Client: Which surface of the bacterial large ribosomal subunit protein uL23 does this 85-residue minibinder cover?

Target: MKNPRDIIIKPIITERSMADAEEKKFTFKVDKRANKIEIKNAVEVIFGVEVEKVSTMNMKGKLKRTGRFVGRRSDWKKAIVKLTPGSKGIQFFEGV

Starting binder: SEEDERKTLWLQSQLANQYAYAKKKRKAKKAGASFKEIRKIIRAGREAERKIGKKYGMEGFTYTKEEEKELEEEDEEEEKKKKNQ

Modelled complex:
């Protein structure tokens, strides 16, 4: 099984993802090869929570001008993870 | 491993930060905070995210201002599509 820390790359912090966090939905940049089952397991291992649903979106890298060159950023995958109502939820970070 | 543990702590800290500032935003909104005051809370959350990245040596994983703008634009485009449905 792939290392969970290689599956979950970083959280995505926007006005929308902060609003979603109030509803126990958390947004991550994930390994583009990861499926929903791998993402669910990785989140549960890393955070000690119970995941109800994973939604994924394949994000196309945008064209960018860098000096005299125009290049395309790498494609990436976004995952939105909703915790179960019975999960300890977001307070899993408030202590030891 | 040490690297795995450090990344785990970093991820946990980042999500805790996001949650803490989401709570601050909710409390301020209930108290009648202006739109400008809400935006200050969101900006403070992003500054805290950068500090956490520095604390755990994960500065290469923090968002640049350009990336933050792109992420917000993608979210706005998604909301715009929902409105047009």
């Amino acid at each position: 099984m792939k290392n969970p820390r290689d599956i979950i790359i970083k959280p995505i912090i926007t006005e929308r993802s902060m609003a979603d966090a109030e509803e126990k939905k958390f947004t991550f940049k994930v390994d583009k090869r990861a499926n929903k089952i791998e993402i669910k397991n990785a989140v549960e291992v890393i955070f000690g929570v119970e995941v109800e649903k994973v939604s994924t979106m394949n994000m196309k890298g945008k064209l960018k001008r860098t000096g005299r060159f125009v290049g395309r950023r790498s494609d990436w995958k976004k995952a939105i993870v909703k915790l179960t109502p019975g999960s300890k939820g977001i307070q899993f970070f408030e202590g030891v | 491993s040490e690297e795995d543990e450090r990344k785990t702590l970093w991820l946990q800290s980042q999500l805790a930060n996001q949650y803490a500032y989401a709570k601050k935003k909710r409390k301020a909104k209930k108290a009648g905070a202006s739109f400008k005051e809400i935006r200050k809370i969101i900006r403070a959350g992003r500054e805290a995210e950068r500090k956490i990245g520095k604390k755990y040596g994960m500065e290469g994983f923090t968002y640049t201002k350009e990336e933050e703008k792109e992420l917000e634009e993608e979210d706005e485009e998604e909301e715009k599509k929902k409105k047009n449905q």

Consultant: A hydrophobic patch, a neighbouring loop and several charged side chains. All structures and outcomes here are computed predictions about the interface, not measurements. Each mutant is compared with the template, the best binder so far.

Client: With aspartate in place of Glu67 and Glu70, and tyrosine in place of Glu72, does the binder become less sticky?

Consultant: Yes, it is predicted to. In its third helix, both aspartates still form salt bridges, but Tyr72 loses the glutamate's contacts with target Thr14 and Glu15, and the binder shifts.

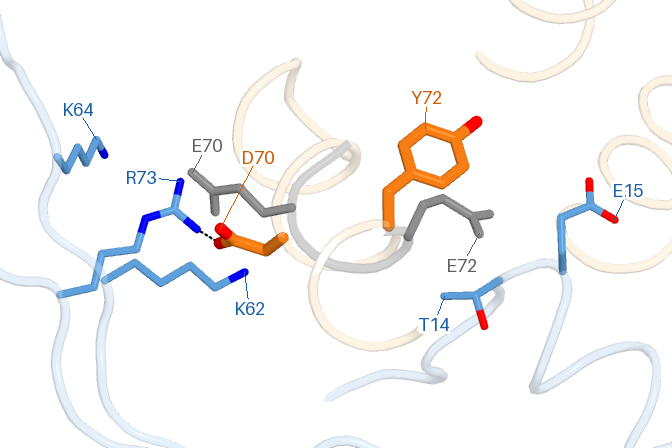
Binder Asp70 and Tyr72 with target Thr14, Glu15, Lys62 and Arg73; old side chains are gray, new ones orange and target residues blue. These views use one predicted model apiece and draw its polar contacts as dashes; the discussion ignores those that don't recur across predictions.

Client: Do isoleucine in place of Leu15 and leucine in place of Tyr19 make a weaker binder?

Consultant: No, predicted binding is about unchanged. In the first helix, Ile15 keeps target Phe26, Phe28, Phe47 and Phe93, while Leu19 trades target Ile90 for other hydrophobic partners. The template stays.

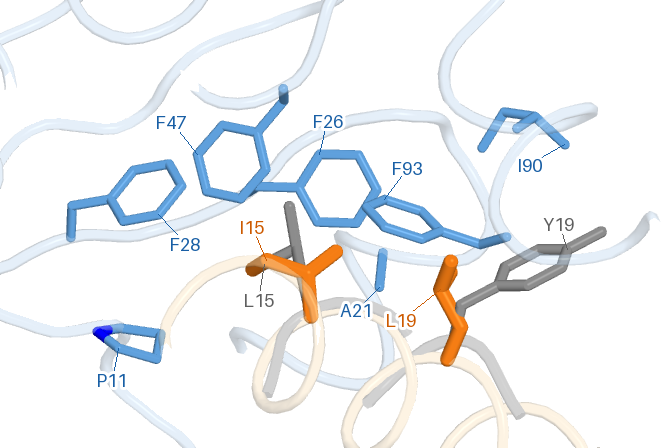
Binder Ile15 and Leu19 with target Phe26, Phe28, Phe47, Ile90 and Phe93.

Client: I'm worried arginine in place of Phe61 might wreck binding. Should I be?

Consultant: No, it seems to leave predicted binding alone. This loop arginine adds bonds to target Asp6 and nearby backbone, but contacts lost elsewhere may offset them. It isn't kept.

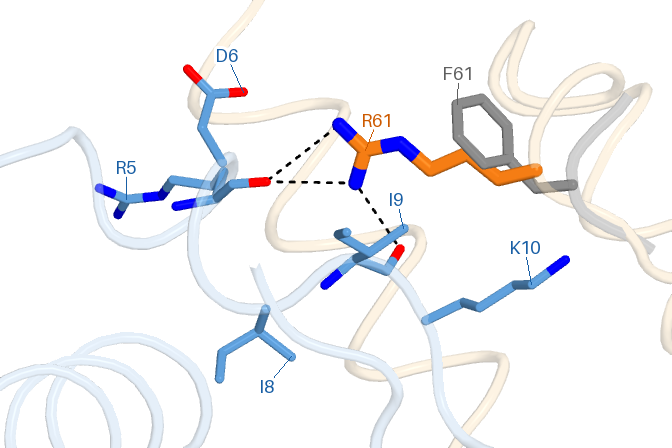
Binder Arg61 with target Arg5, Asp6, Ile9 and Lys10.

Client: Is the binder less sticky with asparagine in place of Gln12 and leucine in place of Asp75?

Consultant: Yes, in the prediction, though no reliable placement emerges. Gln12 hydrogen-bonds to target Ile46's backbone, and Asp75 to target Thr14 while pairing with Lys78. Asparagine may fall short, and leucine's side chain cannot form such bonds.

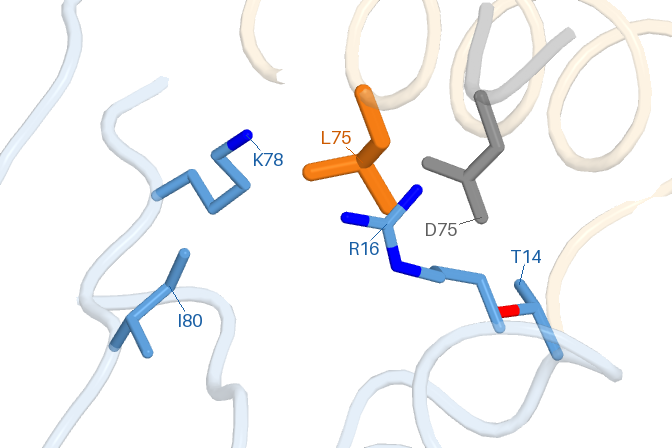
Binder Leu75 with target Thr14, Arg16 and Lys78.

Client: Do aspartate in place of Leu15, leucine in place of Glu70 and valine in place of Leu71 weaken binding?

Consultant: Yes, predicted binding weakens, and the new contacts are uncertain. Burying Asp15's charge among the target's phenylalanines is a plausible cause, though Glu70's salt bridges also go.

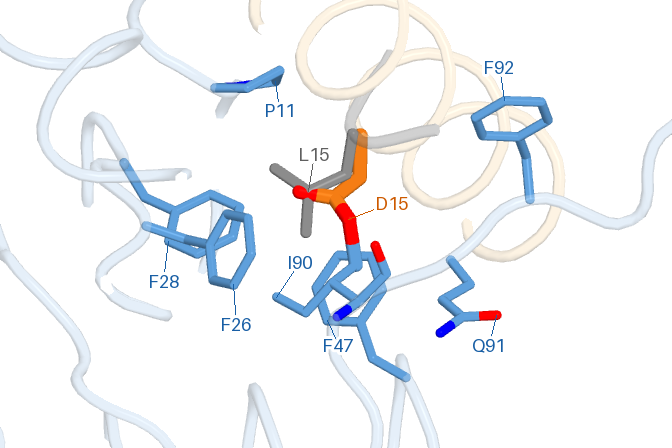
Binder Asp15 with target Phe26, Phe28 and Phe47.

Client: Should I worry about phenylalanine in place of Trp10, leucine in place of Ile42 and arginine in place of Phe61?

Consultant: No, they are expected to enhance binding, and this becomes the template. Arg61 bonds to target Asp6 and the backbone of Arg5, Ile8 and Ile9. Leu42 retains target Glu15 and Met18, while Phe10 touches less than tryptophan does. Arginine alone is neutral, so no single substitution earns the credit.

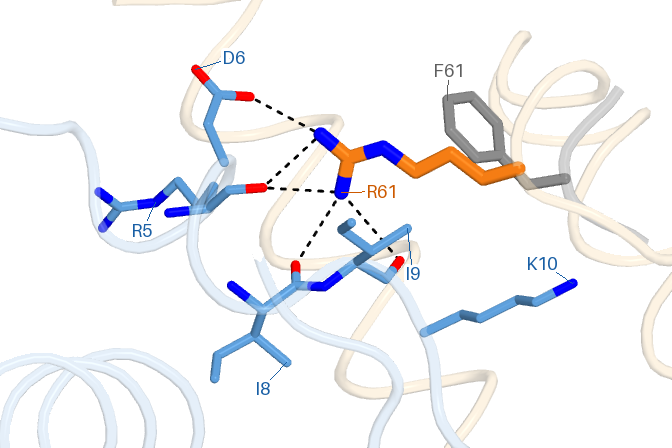
Binder Arg61 with target Arg5, Asp6, Ile8 and Ile9.

Client: With tyrosine in place of Lys25, is it less sticky?

Consultant: No, it is modelled as stickier, and Tyr25 is kept. Like lysine, this first-helix ring lies against target Glu15 and Met18, but it also reaches Ala19 and hydrogen-bonds to Glu15, which probably explains the gain.

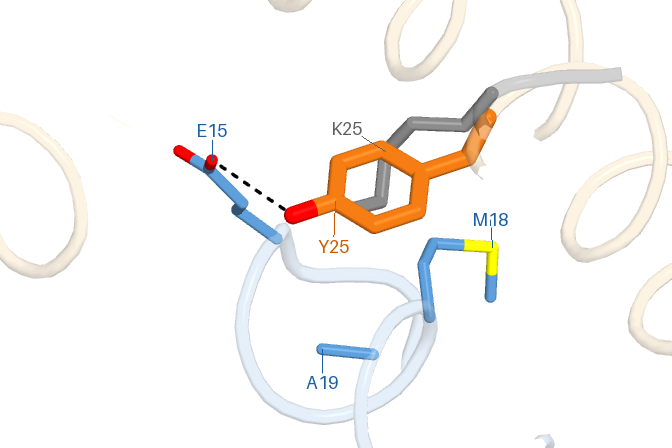
Binder Tyr25 with target Glu15, Met18 and Ala19.

Client: Does arginine in place of Leu11 make a weaker binder?

Consultant: Yes, far weaker by prediction. Leucine nestles against target Ile8, Ile46 and Phe47. Arginine brings charge there and takes the target backbone bonds that binder Arg61 held, suggesting the two arginines compete.

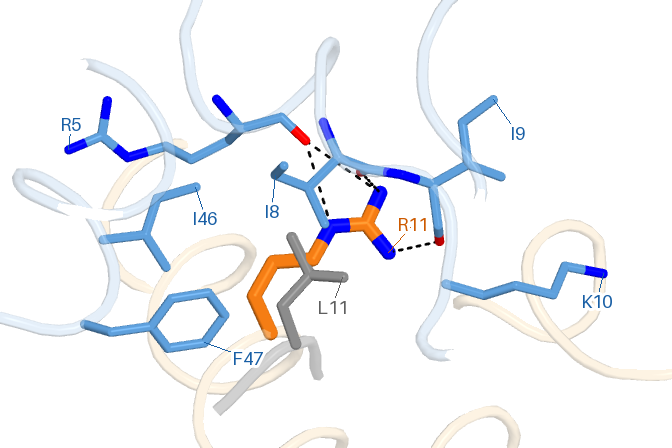
Binder Arg11 with target Arg5, Ile8, Ile9, Ile46 and Phe47.

Client: Might asparagine in place of Thr8, proline in place of Leu15 and leucine in place of Tyr63 wreck binding?

Consultant: Binding is predicted to worsen. Asn8 still bonds to target Arg5, but Pro15 loses target Phe26 and Phe28 and may distort its helix. Leu63 lacks tyrosine's bonds to the target backbone.

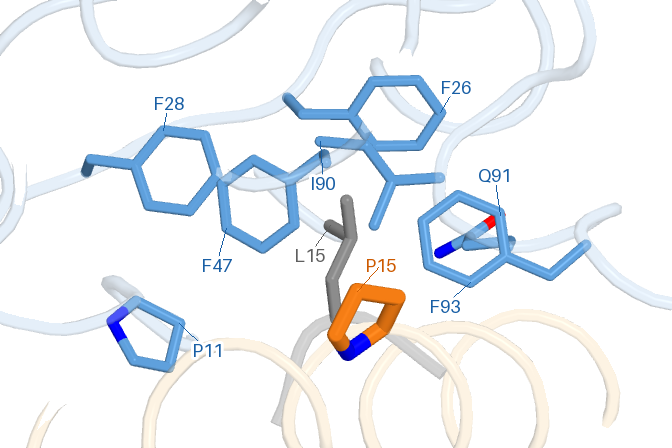
Binder Pro15 with target Phe26, Phe28, Phe47 and Phe93.

Client: Is it less sticky with isoleucine in place of Leu15, threonine in place of Tyr21 and phenylalanine in place of Glu67?

Consultant: Yes, far less, as modelled. Glu67's salt bridge to target Lys10 disappears, as does Tyr21's light touch on target Met18. The binder shifts, and its Leu11 loses its hydrophobic partners. Ile15 is tolerated in an earlier mutant, so blame is hard to assign.

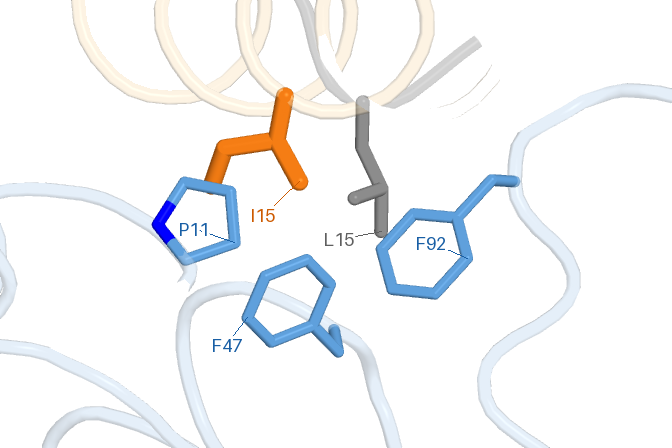
Binder Ile15 with target Pro11, Phe47 and Phe92, the old binder overlaid on the new pose.

Client: Do lysine in place of Gln12 and Arg26, and phenylalanine in place of Arg61, weaken binding?

Consultant: Yes, computed binding is weaker. Lys26 still pairs with target Glu22, but Lys12 drops the bond to target Ile46's backbone, and Phe61 gives up arginine's polar network. Either loss could matter.

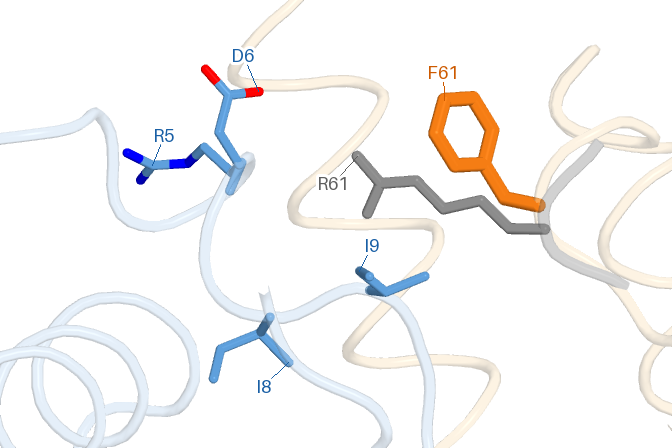
Binder Phe61 with target Arg5, Asp6, Ile8 and Ile9.

Client: Should I worry about glutamate in place of Asp4, with glutamine in place of Arg46 and Thr62?

Consultant: Yes, binding is expected to worsen. Glu4 keeps target Asn3 but leaves Arg5. In the second helix, Gln46 loses arginine's bond to target Ile13's backbone, perhaps lacking the reach. Binder position 62 stays marginal.

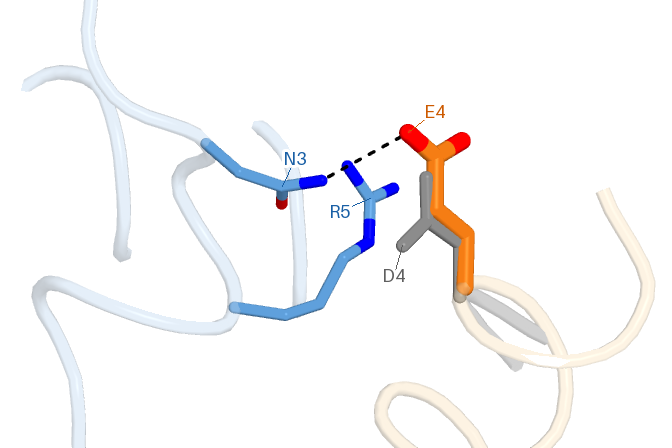
Binder Glu4 with target Asn3 and Arg5.

Client: Is it less sticky with glutamine in place of Asp4, asparagine in place of Glu67 and serine in place of Leu71?

Consultant: Yes, predicted stickiness falls. Each gives something up: respectively, a hydrogen bond to target Asn3, a salt bridge to target Lys10 and packing against target Ile12.

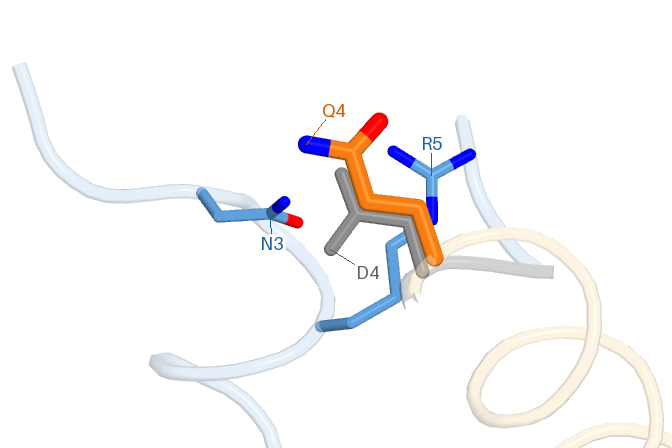
Binder Gln4 with target Asn3 and Arg5.

Client: Does phenylalanine in place of both Gln18 and Tyr19 make a weaker binder?

Consultant: No, a stronger one is predicted, and both join the template. Phe18 exchanges glutamine's hydrogen bonds for broad packing against target Pro11, Ser17, Met18, Ala21 and Phe26. Phe19 stays against target Ile90 and Glu94 without tyrosine's hydrogen bond. This largely nonpolar surface seems to suit the pair.

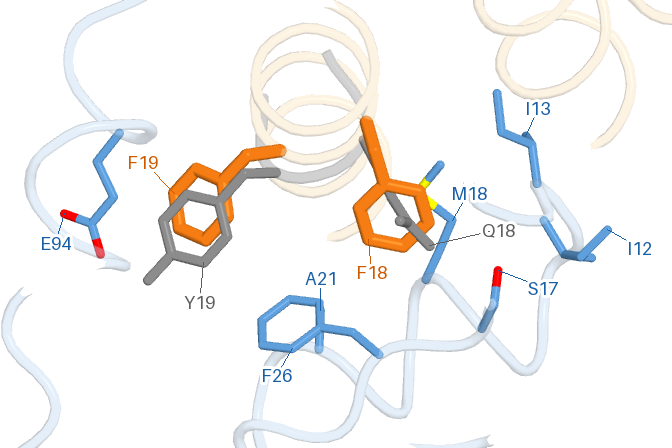
Binder Phe18 and Phe19 with target Ser17, Met18, Ala21, Phe26 and Glu94.

Client: I'm worried about phenylalanine in place of Tyr63. Should I be?

Consultant: Yes, binding is predicted to worsen. The ring still meets target Lys10, but the bonds to the backbone of target Pro11 and Ile13 vanish, suggesting the hydroxyl matters.

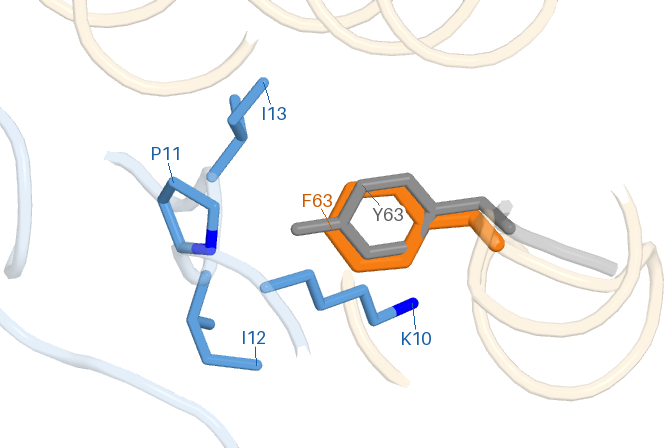
Binder Phe63 with target Lys10, Pro11, Ile12 and Ile13.

Client: With histidine in place of Asp4 and tyrosine in place of Phe10, is it less sticky?

Consultant: No, about equally sticky, as computed. His4 keeps target Asn3 and Arg5, and Tyr10 adds a bond to target Ile9's backbone without evident benefit. Neither is kept.

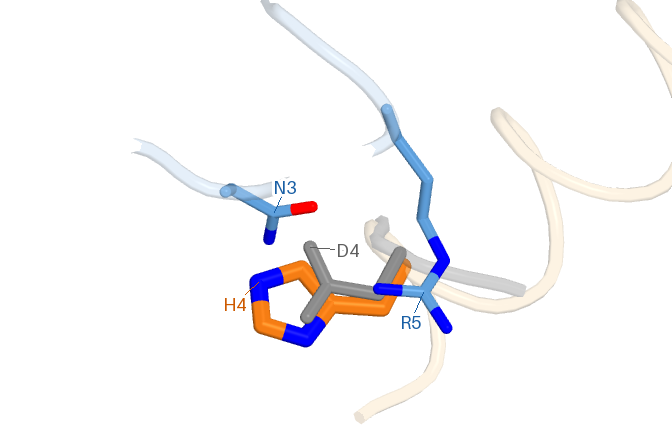
Binder His4 with target Asn3 and Arg5.

Client: Which design comes out best?

Consultant: The one carrying Phe10, Phe18, Phe19, Tyr25, Leu42 and Arg61. Its interface is confidently modelled, and its predicted binding is far better than the starting binder's.

Final binder: SEEDERKTLFLQSQLANFFAYAKKYRKAKKAGASFKEIRKILRAGREAERKIGKKYGMEGRTYTKEEEKELEEEDEEEEKKKKNQ

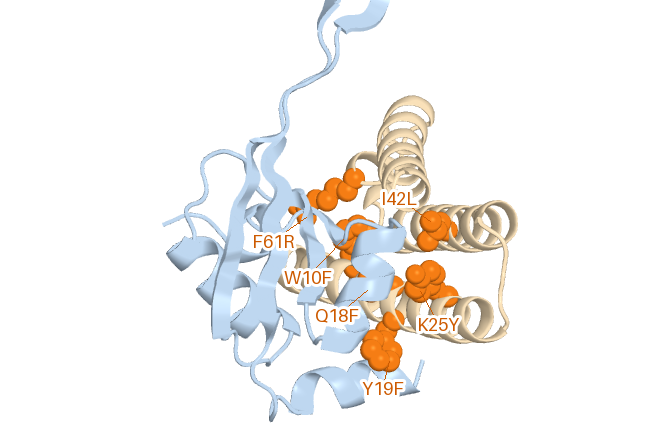
The final complex, with the target pale blue, the binder pale orange and side chains that differ from the start as orange spheres.

Client: So what does this target want from a binder?

Consultant: The predictions favor hydrophobic side chains at binder positions 11, 15, 18 and 19, covering the target's phenylalanine-rich patch. Around it, they favor side chains that both pack and hydrogen-bond: Tyr25 against target Glu15, and Tyr63 against exposed target backbone. The binder's Arg46, Arg61, acidic Glu67 and nonpolar Leu71 also look worth keeping, though that evidence comes from combined substitutions. The predictions argue against arginine at binder position 11 or removing Tyr63's hydroxyl and, less directly, against aspartate or proline at position 15.